# Substitutions in a minibinder against a pentapeptide repeat protein

The target is a pentapeptide repeat protein from Cyanobacteriota.

Target sequence: MKTRLAISELFDRYSMGQRDFRDIDLHDVILSWSNLSDIDLSGANLSISIVEGICLSDAKLCQVNMSHSDITVADLCCADLSQANLYKADLRGADLTGANLTHADLRGADLTGANLKNTKFLKTNLTGARFRKSELSDAIFCS

Starting binder sequence: RRKEEKLEELEEWTEMVESEEFKLEVAAWLAKKKGLPDLSPEKQKEEAEKILEEFRERLLRKILEEEEQ

Computed backbone of the complex, before any changes:
């Protein structure tokens, strides 16, 4: 069972230098516009959360659950989202430059307007995902 | 109740973003992301406050399910 953490406590600990928040429960929270770069939320539950505009650049998000979350216009540059659950996530306008989505579940996700330059989609499930084809020029789809 | 829980989450978020330190961190990040590093810190903070208030109002309306008809 994952430990539930209030967003005020998360931000307080992050502001004091803590980066390890693996496996915590943050489902159904609002963290929009927070700067959480370099955070380790691997294995955390962020499902059904509202994180519009969040900065998670260089974050470790391996196996994170962000299903059904509003991740619009988020900064996910260079984030490790390997094996993430992004089922039906709203990623419109998100910056995924250099992000690693290897083995991630993106079924039904909306990537319209996302920056996918150098984004790794190796063995990623993209069934039903939406995105602009013009933004795929440098994305990586093969292992 | 689902609606009441979301209103509580919005209030918690609102209290978090009211701190001066939070606003300044958001302002610094937005300035870097939007290419506005030459604005004074006060102007960067003003931009952050506008974005945060606009987001709060949009989310509150969505939670209350008004103004969409």
């Amino acid at each position: 069972m994952k430990t539930r953490l209030a967003i005020s406590e998360l931000f307080d600990r992050y502001s004091m230098g803590q980066r390890d928040f693996r496996d915590i429960d943050l489902h159904d929270v609002i963290l929009s516009w927070s700067n959480l770069s370099d955070i380790d939320l691997s294995g955390a539950n962020l499902s059904i959360s509202i994180v519009e505009g969040i900065c998670l650049s260089d974050a470790k998000l391996c196996q994170v659950n962000m299903s059904h979350s509003d991740i619009t216009v988020a900064d996910l540059c260079c984030a490790d989202l390997s094996q993430a659950n992004l089922y039906k996530a709203d990623l419109r306008g998100a910056d995924l430059t250099g992000a690693n989505l290897t083995h991630a579940d993106l079924r039904g996700a909306d990537l319209t307007g996302a920056n996918l330059k150098n984004t790794k989609f190796l063995k990623t499930n993209l069934t039903g995902a939406r995105f602009r084809k013009s933004e795929l020029s440098d994305a990586i789809f093969c292992s | 109740r689902r609606k009441e829980e979301k209103l509580e989450e919005l209030e918690e978020w609102t209290e978090m973003v009211e701190s001066e330190e939070f606003k300044l961190e958001v302002a610094a990040w937005l300035a870097k992301k939007k290419g506005l590093p030459d604005l004074s810190p006060e102007k960067q903070k003003e931009e952050a406050e506008k974005i945060l208030e606009e987001f709060r109002e949009r989310l509150l309306r969505k939670i209350l399910e008004e103004e969409e008809q």

All structures and effects on binding described here are computed predictions, presumably reasonable estimates but not measurements.

1. Carrying W13L in the binder's first helix, the modelled complex appears far less stable than that of the starting design. W13 lies against target I30 and L31 and hydrogen-bonds to the backbone of target S32. Leucine has a smaller surface and no side-chain donor, so it probably cannot fill either role. The mutant has no reliable placement on the target, and W13 stays.

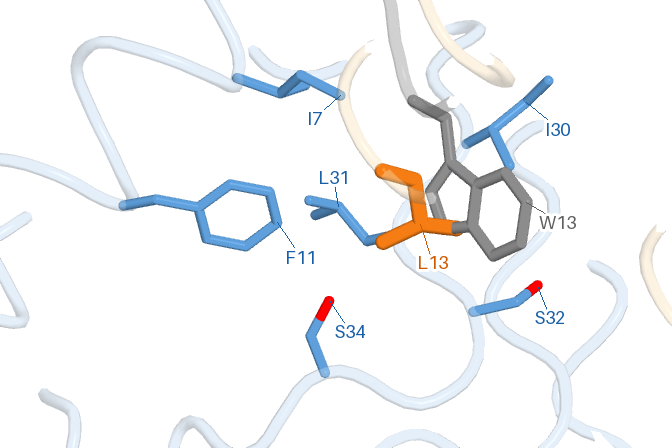
W13L beside target I30, L31 and S32, with the old side chain in gray, the new one in orange and target residues in blue. The close-ups each come from a single predicted structure, whose polar contacts are dashed; the description keeps to bonds found in a majority of the models.

2. The predicted consequence of K33A, in the binder's second helix, is essentially preserved binding. K33 forms a salt bridge with target D95, whereas alanine makes no lasting contact. The bridge seems to contribute little, as is common for ion pairs that compete with water. The starting design remains the best so far.

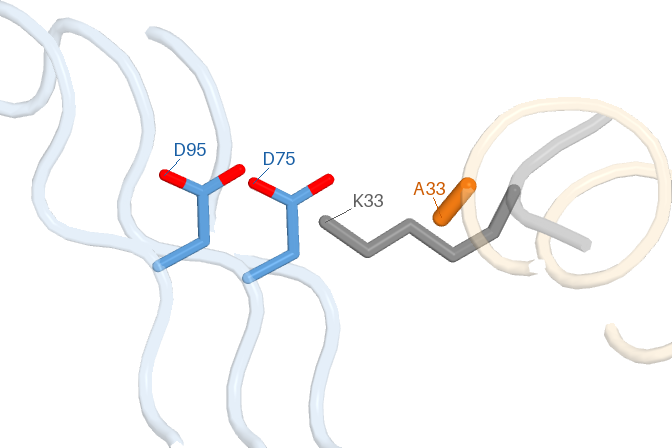
K33A with target D75 and D95.

3. On this prediction, E9F with F55M would make binding much weaker. Binder E9 pairs with target R4 and touches target I30, while F55, in the third helix, covers target I30, S32, I50 and E52. The mutant cannot be placed with confidence. A flexible methionine may replace the broad ring poorly, or phenylalanine may crowd position 9, but the effects cannot be separated. Neither substitution is kept.

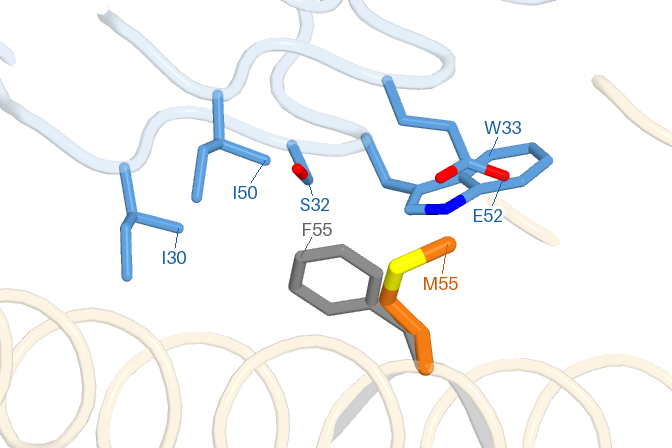
F55M among target I30, S32, W33, I50 and E52.

4. With L52P, the computed complex looks far less stable than that of the starting design. Binder L52 rests against target W33 from within the third helix. Proline lacks the amide hydrogen that a helix needs, so it may distort the helix as well as remove the leucine's packing. No dependable binding geometry emerges, and leucine is retained.

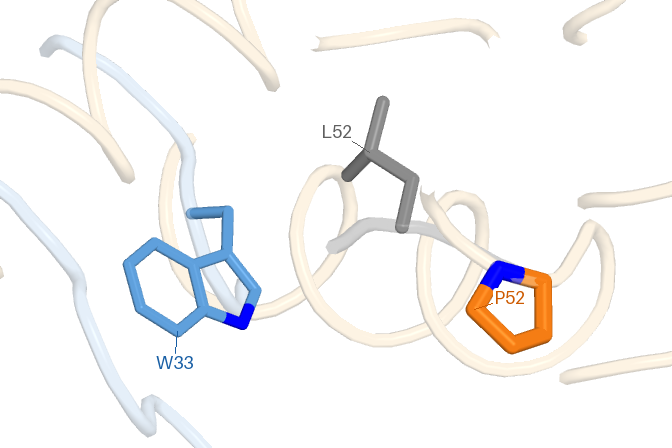
L52P near target W33, with the mutant superimposed on the earlier design's pose.

5. The expected consequence of R2K with L52N is weakened binding. Binder R2 forms a salt bridge with target D28, and L52 meets target W33; the mutant's contacts are too uncertain to read. Lysine conserves the charge, whereas asparagine brings a polar group to a hydrophobic contact and favors helices less. L52N is thus the likelier cause, though it is not tested alone. Both are set aside.

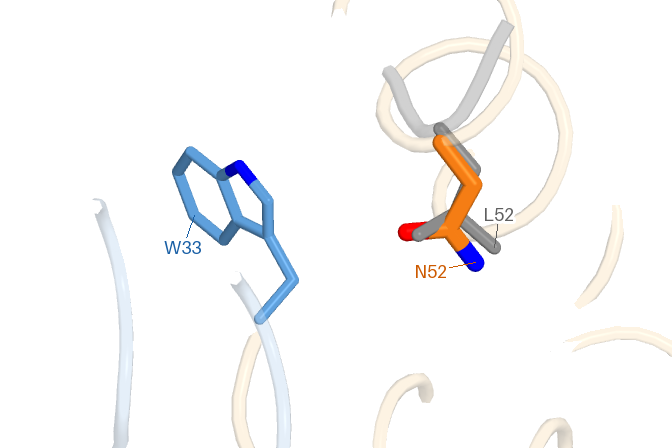
L52N beside target W33.

6. E9A is predicted to make binding stronger. Alanine keeps the contact with target I30 but gives up the salt bridge to target R4, and binder K6 also loses its bridge to target D28. A small, helix-favoring side chain may suit the nonpolar surface of I30 better than a carboxylate does, enough to outweigh those ion pairs. This mutant becomes the best design so far.

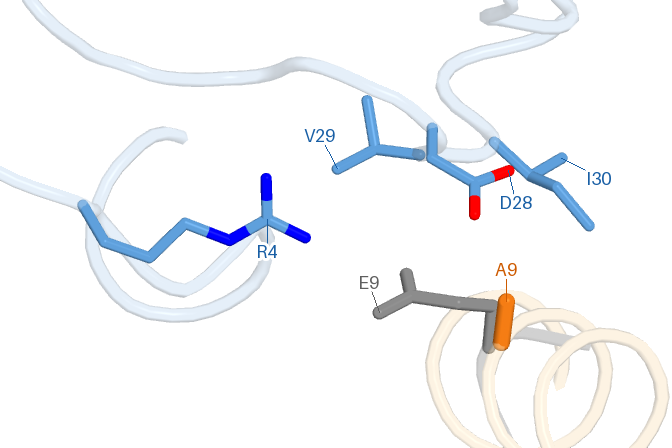
E9A with target R4, D28, V29 and I30.

7. Carrying E21K and F22W, the modelled complex appears less stable than the best design so far. Binder E21 grazes target F11 and S15, and lysine grazes only S15. Tryptophan at 22 meets the same target residues as phenylalanine, F11, W33 and S34, while binder L30 gains contact with target W33. These contacts do not clearly explain the decline, and the pair is dropped.

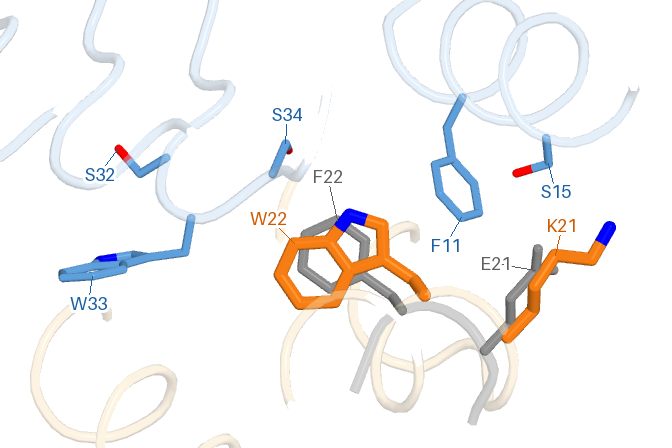
F22W and E21K near target F11, S15, W33 and S34.

8. The computed consequence of V26F is roughly unchanged binding. Both valine and phenylalanine lie against target W33, but in the mutant binder W29 loses its own contact with that ring. One packing interaction may simply be traded for another. The best design so far still carries only E9A.

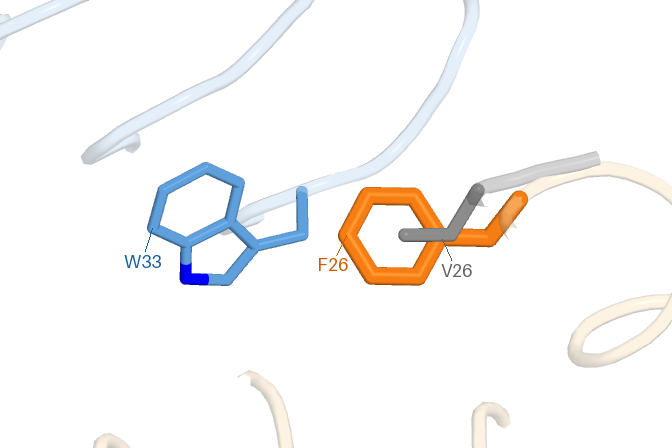
V26F beside target W33.

9. On this prediction, E5R with I51F would strengthen binding. Binder E5 sits near the like charge of target D28; arginine turns that repulsion into a salt bridge, although it approaches the positive target R4. At binder position 51, an aromatic ring replaces isoleucine against target W33. Binder A9 gains target V29, while W29 loses target C55 and D75, and K33 loses a bridge to that same aspartate. Either substitution could supply the gain, and both are carried forward.

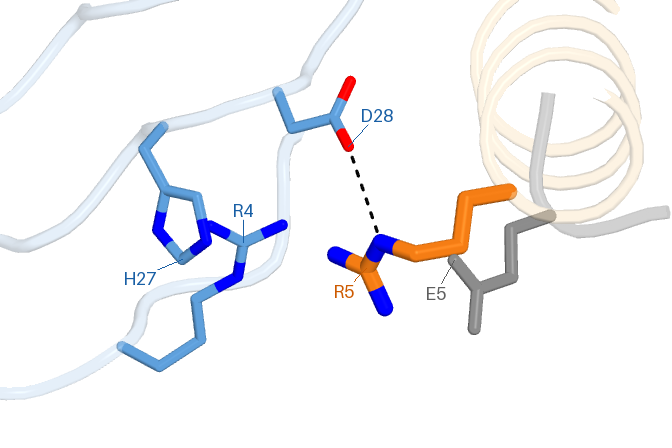
E5R with target R4, H27 and D28.

10. With E21K and F22H, the predicted complex is less stable than the best design so far. Binder E21 now rests on target F11, whereas lysine only brushes target S15. Histidine at 22 keeps target F11 but loses target S34. New contacts from binder W29, L30 and K33 apparently fail to compensate for thinner packing here. The loss cannot be assigned to either substitution alone, and neither is kept.

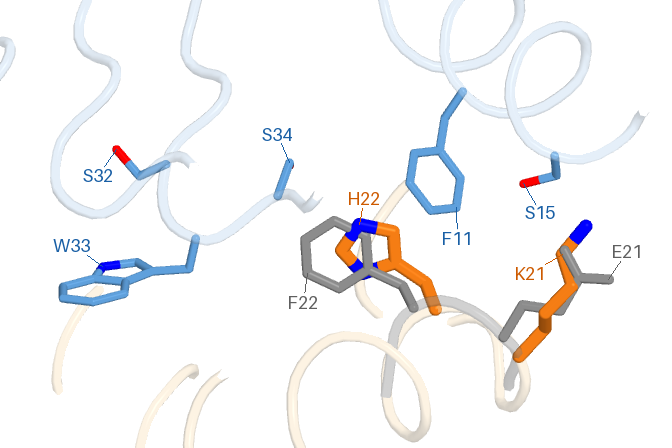
F22H and E21K near target F11, S15 and S34.

11. The predicted consequence of M16L is binding of about the same strength. Binder M16 spans target I7 and F11, while the shorter, branched leucine reaches only F11, and binder E21 slips off that ring. The position seems to tolerate another hydrophobic side chain despite the reduced contact. With nothing gained, methionine stays.

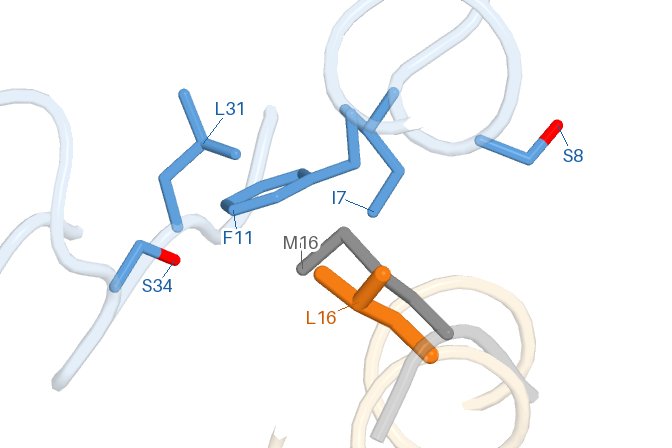
M16L among target I7, F11 and L31.

12. E12D with F22L is expected to make binding weaker. Aspartate at binder position 12 still touches target I7. Leucine at 22 holds target F11 but not S34, and binder E21 loses F11, while binder W29 picks up target G53, C55 and D75. The lost S34 contact recalls mutant 10 and suggests that phenylalanine fits better, although E12D may contribute. Both are discarded.

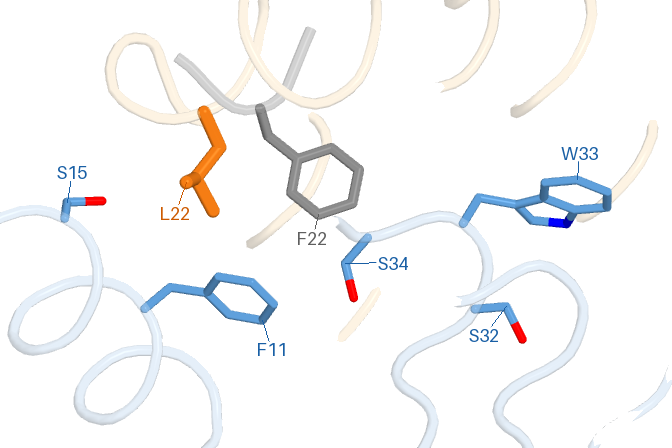
F22L with target F11, W33 and S34.

13. Carrying R1S and V26F, the modelled complex appears more stable than the best design so far. Neither arginine nor serine at the binder's N terminus engages the target steadily. V26 only skims target W33 in this background, and phenylalanine closes the gap. Because V26F alone makes little difference in mutant 8, the benefit may depend on the intervening E5R and I51F, or involve an indirect effect of R1S. Both substitutions are carried forward.

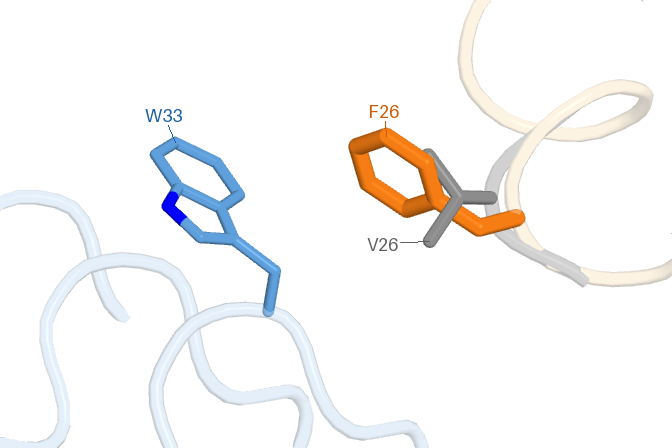
V26F and target W33.

14. The computed consequence of F22H is greatly weakened binding. Histidine again touches target F11 and loses target S34. Its neighbors let go as well: binder E21 loses target F11 and its hydrogen bond to target S15, and binder E25 loses its hydrogen bond to target N35. Binder W29 gains target N35 and C55. This single substitution isolates position 22 and suggests that the larger, nonpolar phenyl ring seats this part of the second helix. F22 is retained.

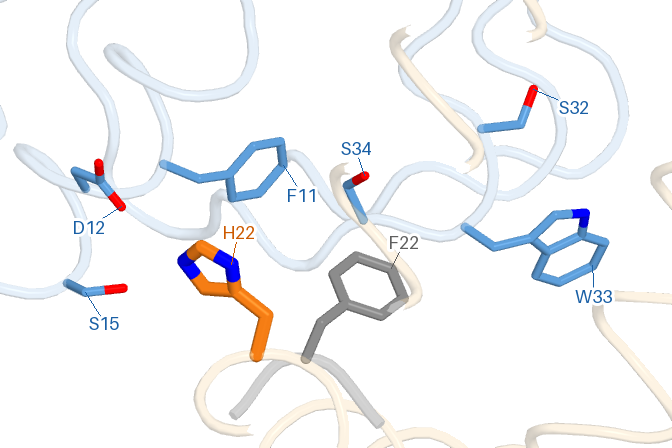
F22H near target F11, S15, W33 and S34.

15. On this prediction, M16L with F22H would make binding much weaker. Leucine keeps target I7 and F11 but misses target L31, which M16 now reaches. Histidine gives up packing against target S34 and hydrogen-bonds to the backbone of target W33. Binder W13 gains target S32, and binder E21 loses target F11. Mutants 11 and 14 point to F22H as the main liability, evidently unrelieved by the new hydrogen bond. Neither is kept.

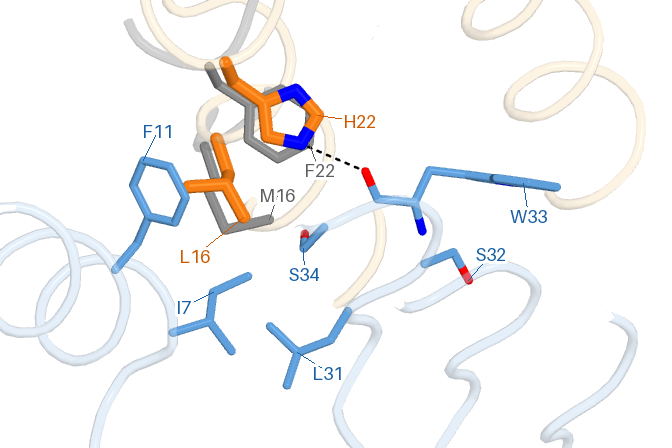
M16L and F22H with target I7, F11, L31, W33 and S34.

16. With L30V, the predicted complex looks less stable than the best design so far. Neither side chain at this binder position makes a persistent target contact, so the contacts offer no explanation. The β-branched valine might destabilize the second helix or pack less well within the binder. L30 stays.

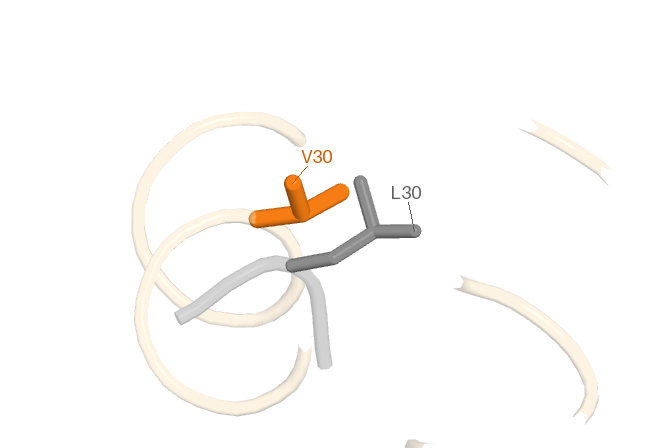
L30V, with no target residue near enough to be drawn.

17. The expected consequence of F22H with E66M is weakened binding. Position 66, in the binder's tail, has no stable target contact before or after. Histidine once more loses target S34, while binder E21 leaves target F11 and binder E25 loses its hydrogen bond to target N35. F22H probably accounts for the decline, though the contacts do not establish why it is milder than in mutant 14. The pair is dropped.

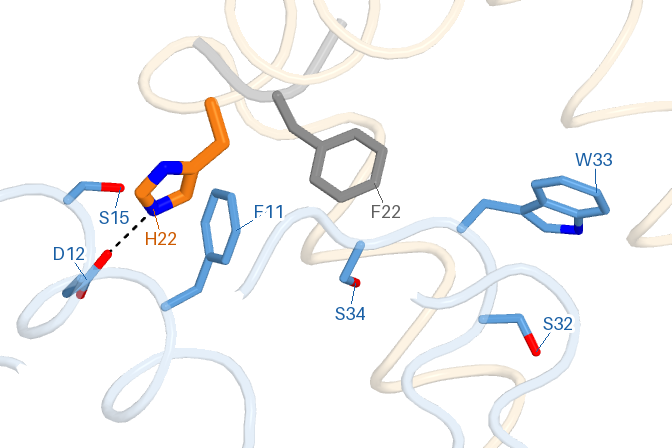
F22H among target F11, S15, W33 and S34.

18. E21K with K62R is predicted to leave binding about the same. Lysine at 21 lies against target F11 and S15 but lacks glutamate's hydrogen bond to S15. Binder K62 has no regular partner, whereas arginine forms a salt bridge with target D70. These changes may each be small or may cancel, and neither is adopted.

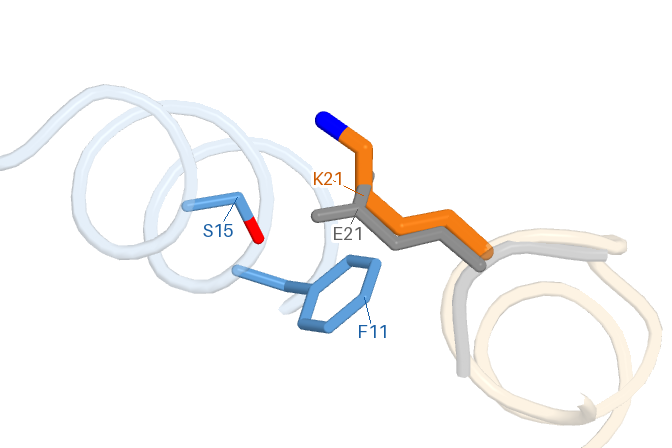
E21K beside target F11 and S15.

19. Carrying E21K and E68D, the modelled complex appears about as stable as the best design so far. Neither acid at binder position 68 holds on to the target, and lysine at 21 again contacts target F11 and S15 without the hydrogen bond. Position 21 thus seems to accept either charge, which suggests that position 22 drives the losses in mutants 7 and 10. Neither substitution is carried forward.

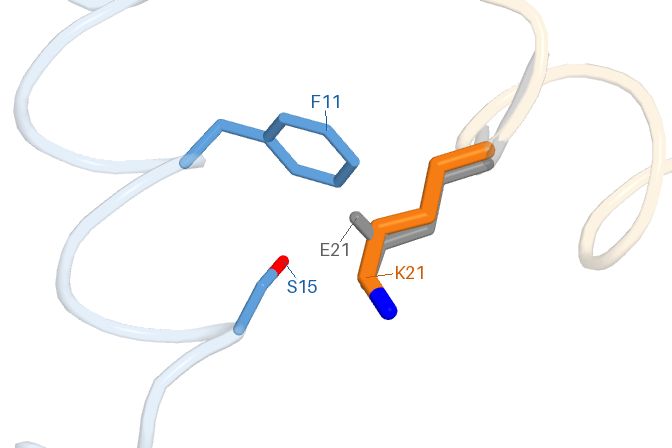
E21K with target F11 and S15.

The best design overall is mutant 13, which combines R1S, E5R, E9A, V26F and I51F. Its interface is modelled with confidence, and its predicted binding is far better than that of the starting design.

Final binder sequence: SRKERKLEALEEWTEMVESEEFKLEFAAWLAKKKGLPDLSPEKQKEEAEKFLEEFRERLLRKILEEEEQ

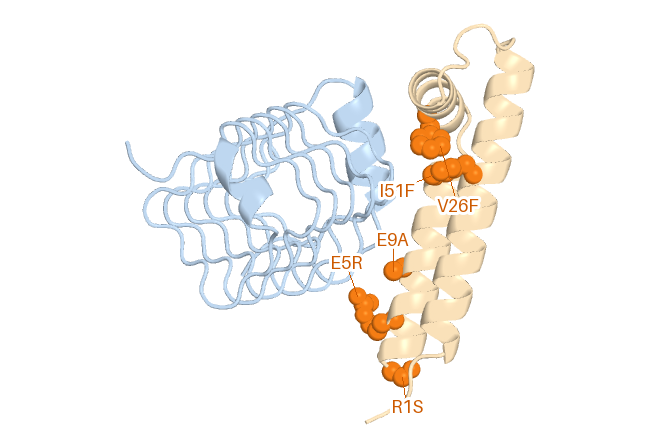
The whole final complex, with the target in pale blue, the binder in pale orange and side chains that differ from the start as orange spheres.

The predictions favor a binder that covers target I7, F11, I30 and W33 with well-fitted nonpolar side chains. The clearest requirements are tryptophan at binder position 13, which combines packing with a hydrogen bond to the target S32 backbone, and phenylalanine at 22, against target F11 and S34. Alanine is preferred to glutamate at 9, and methionine or leucine serves at 16. Binder F26, W29, F51 and F55 gather around target W33, while L10 and L59 cover target I30, although their separate contributions are unresolved.

Among the charged contacts, the favored design sets binder R5 and K6 against target D28, and R58 against target E52. Salt bridges alone are a poor guide, however, since some can be removed without predicted cost. The predictions argue against leucine at binder position 13, histidine at 22, valine at 30 and proline at 52. With less certainty, because they occur only in paired substitutions, they also disfavor leucine or tryptophan at 22, asparagine at 52, and the combination of E9F with F55M.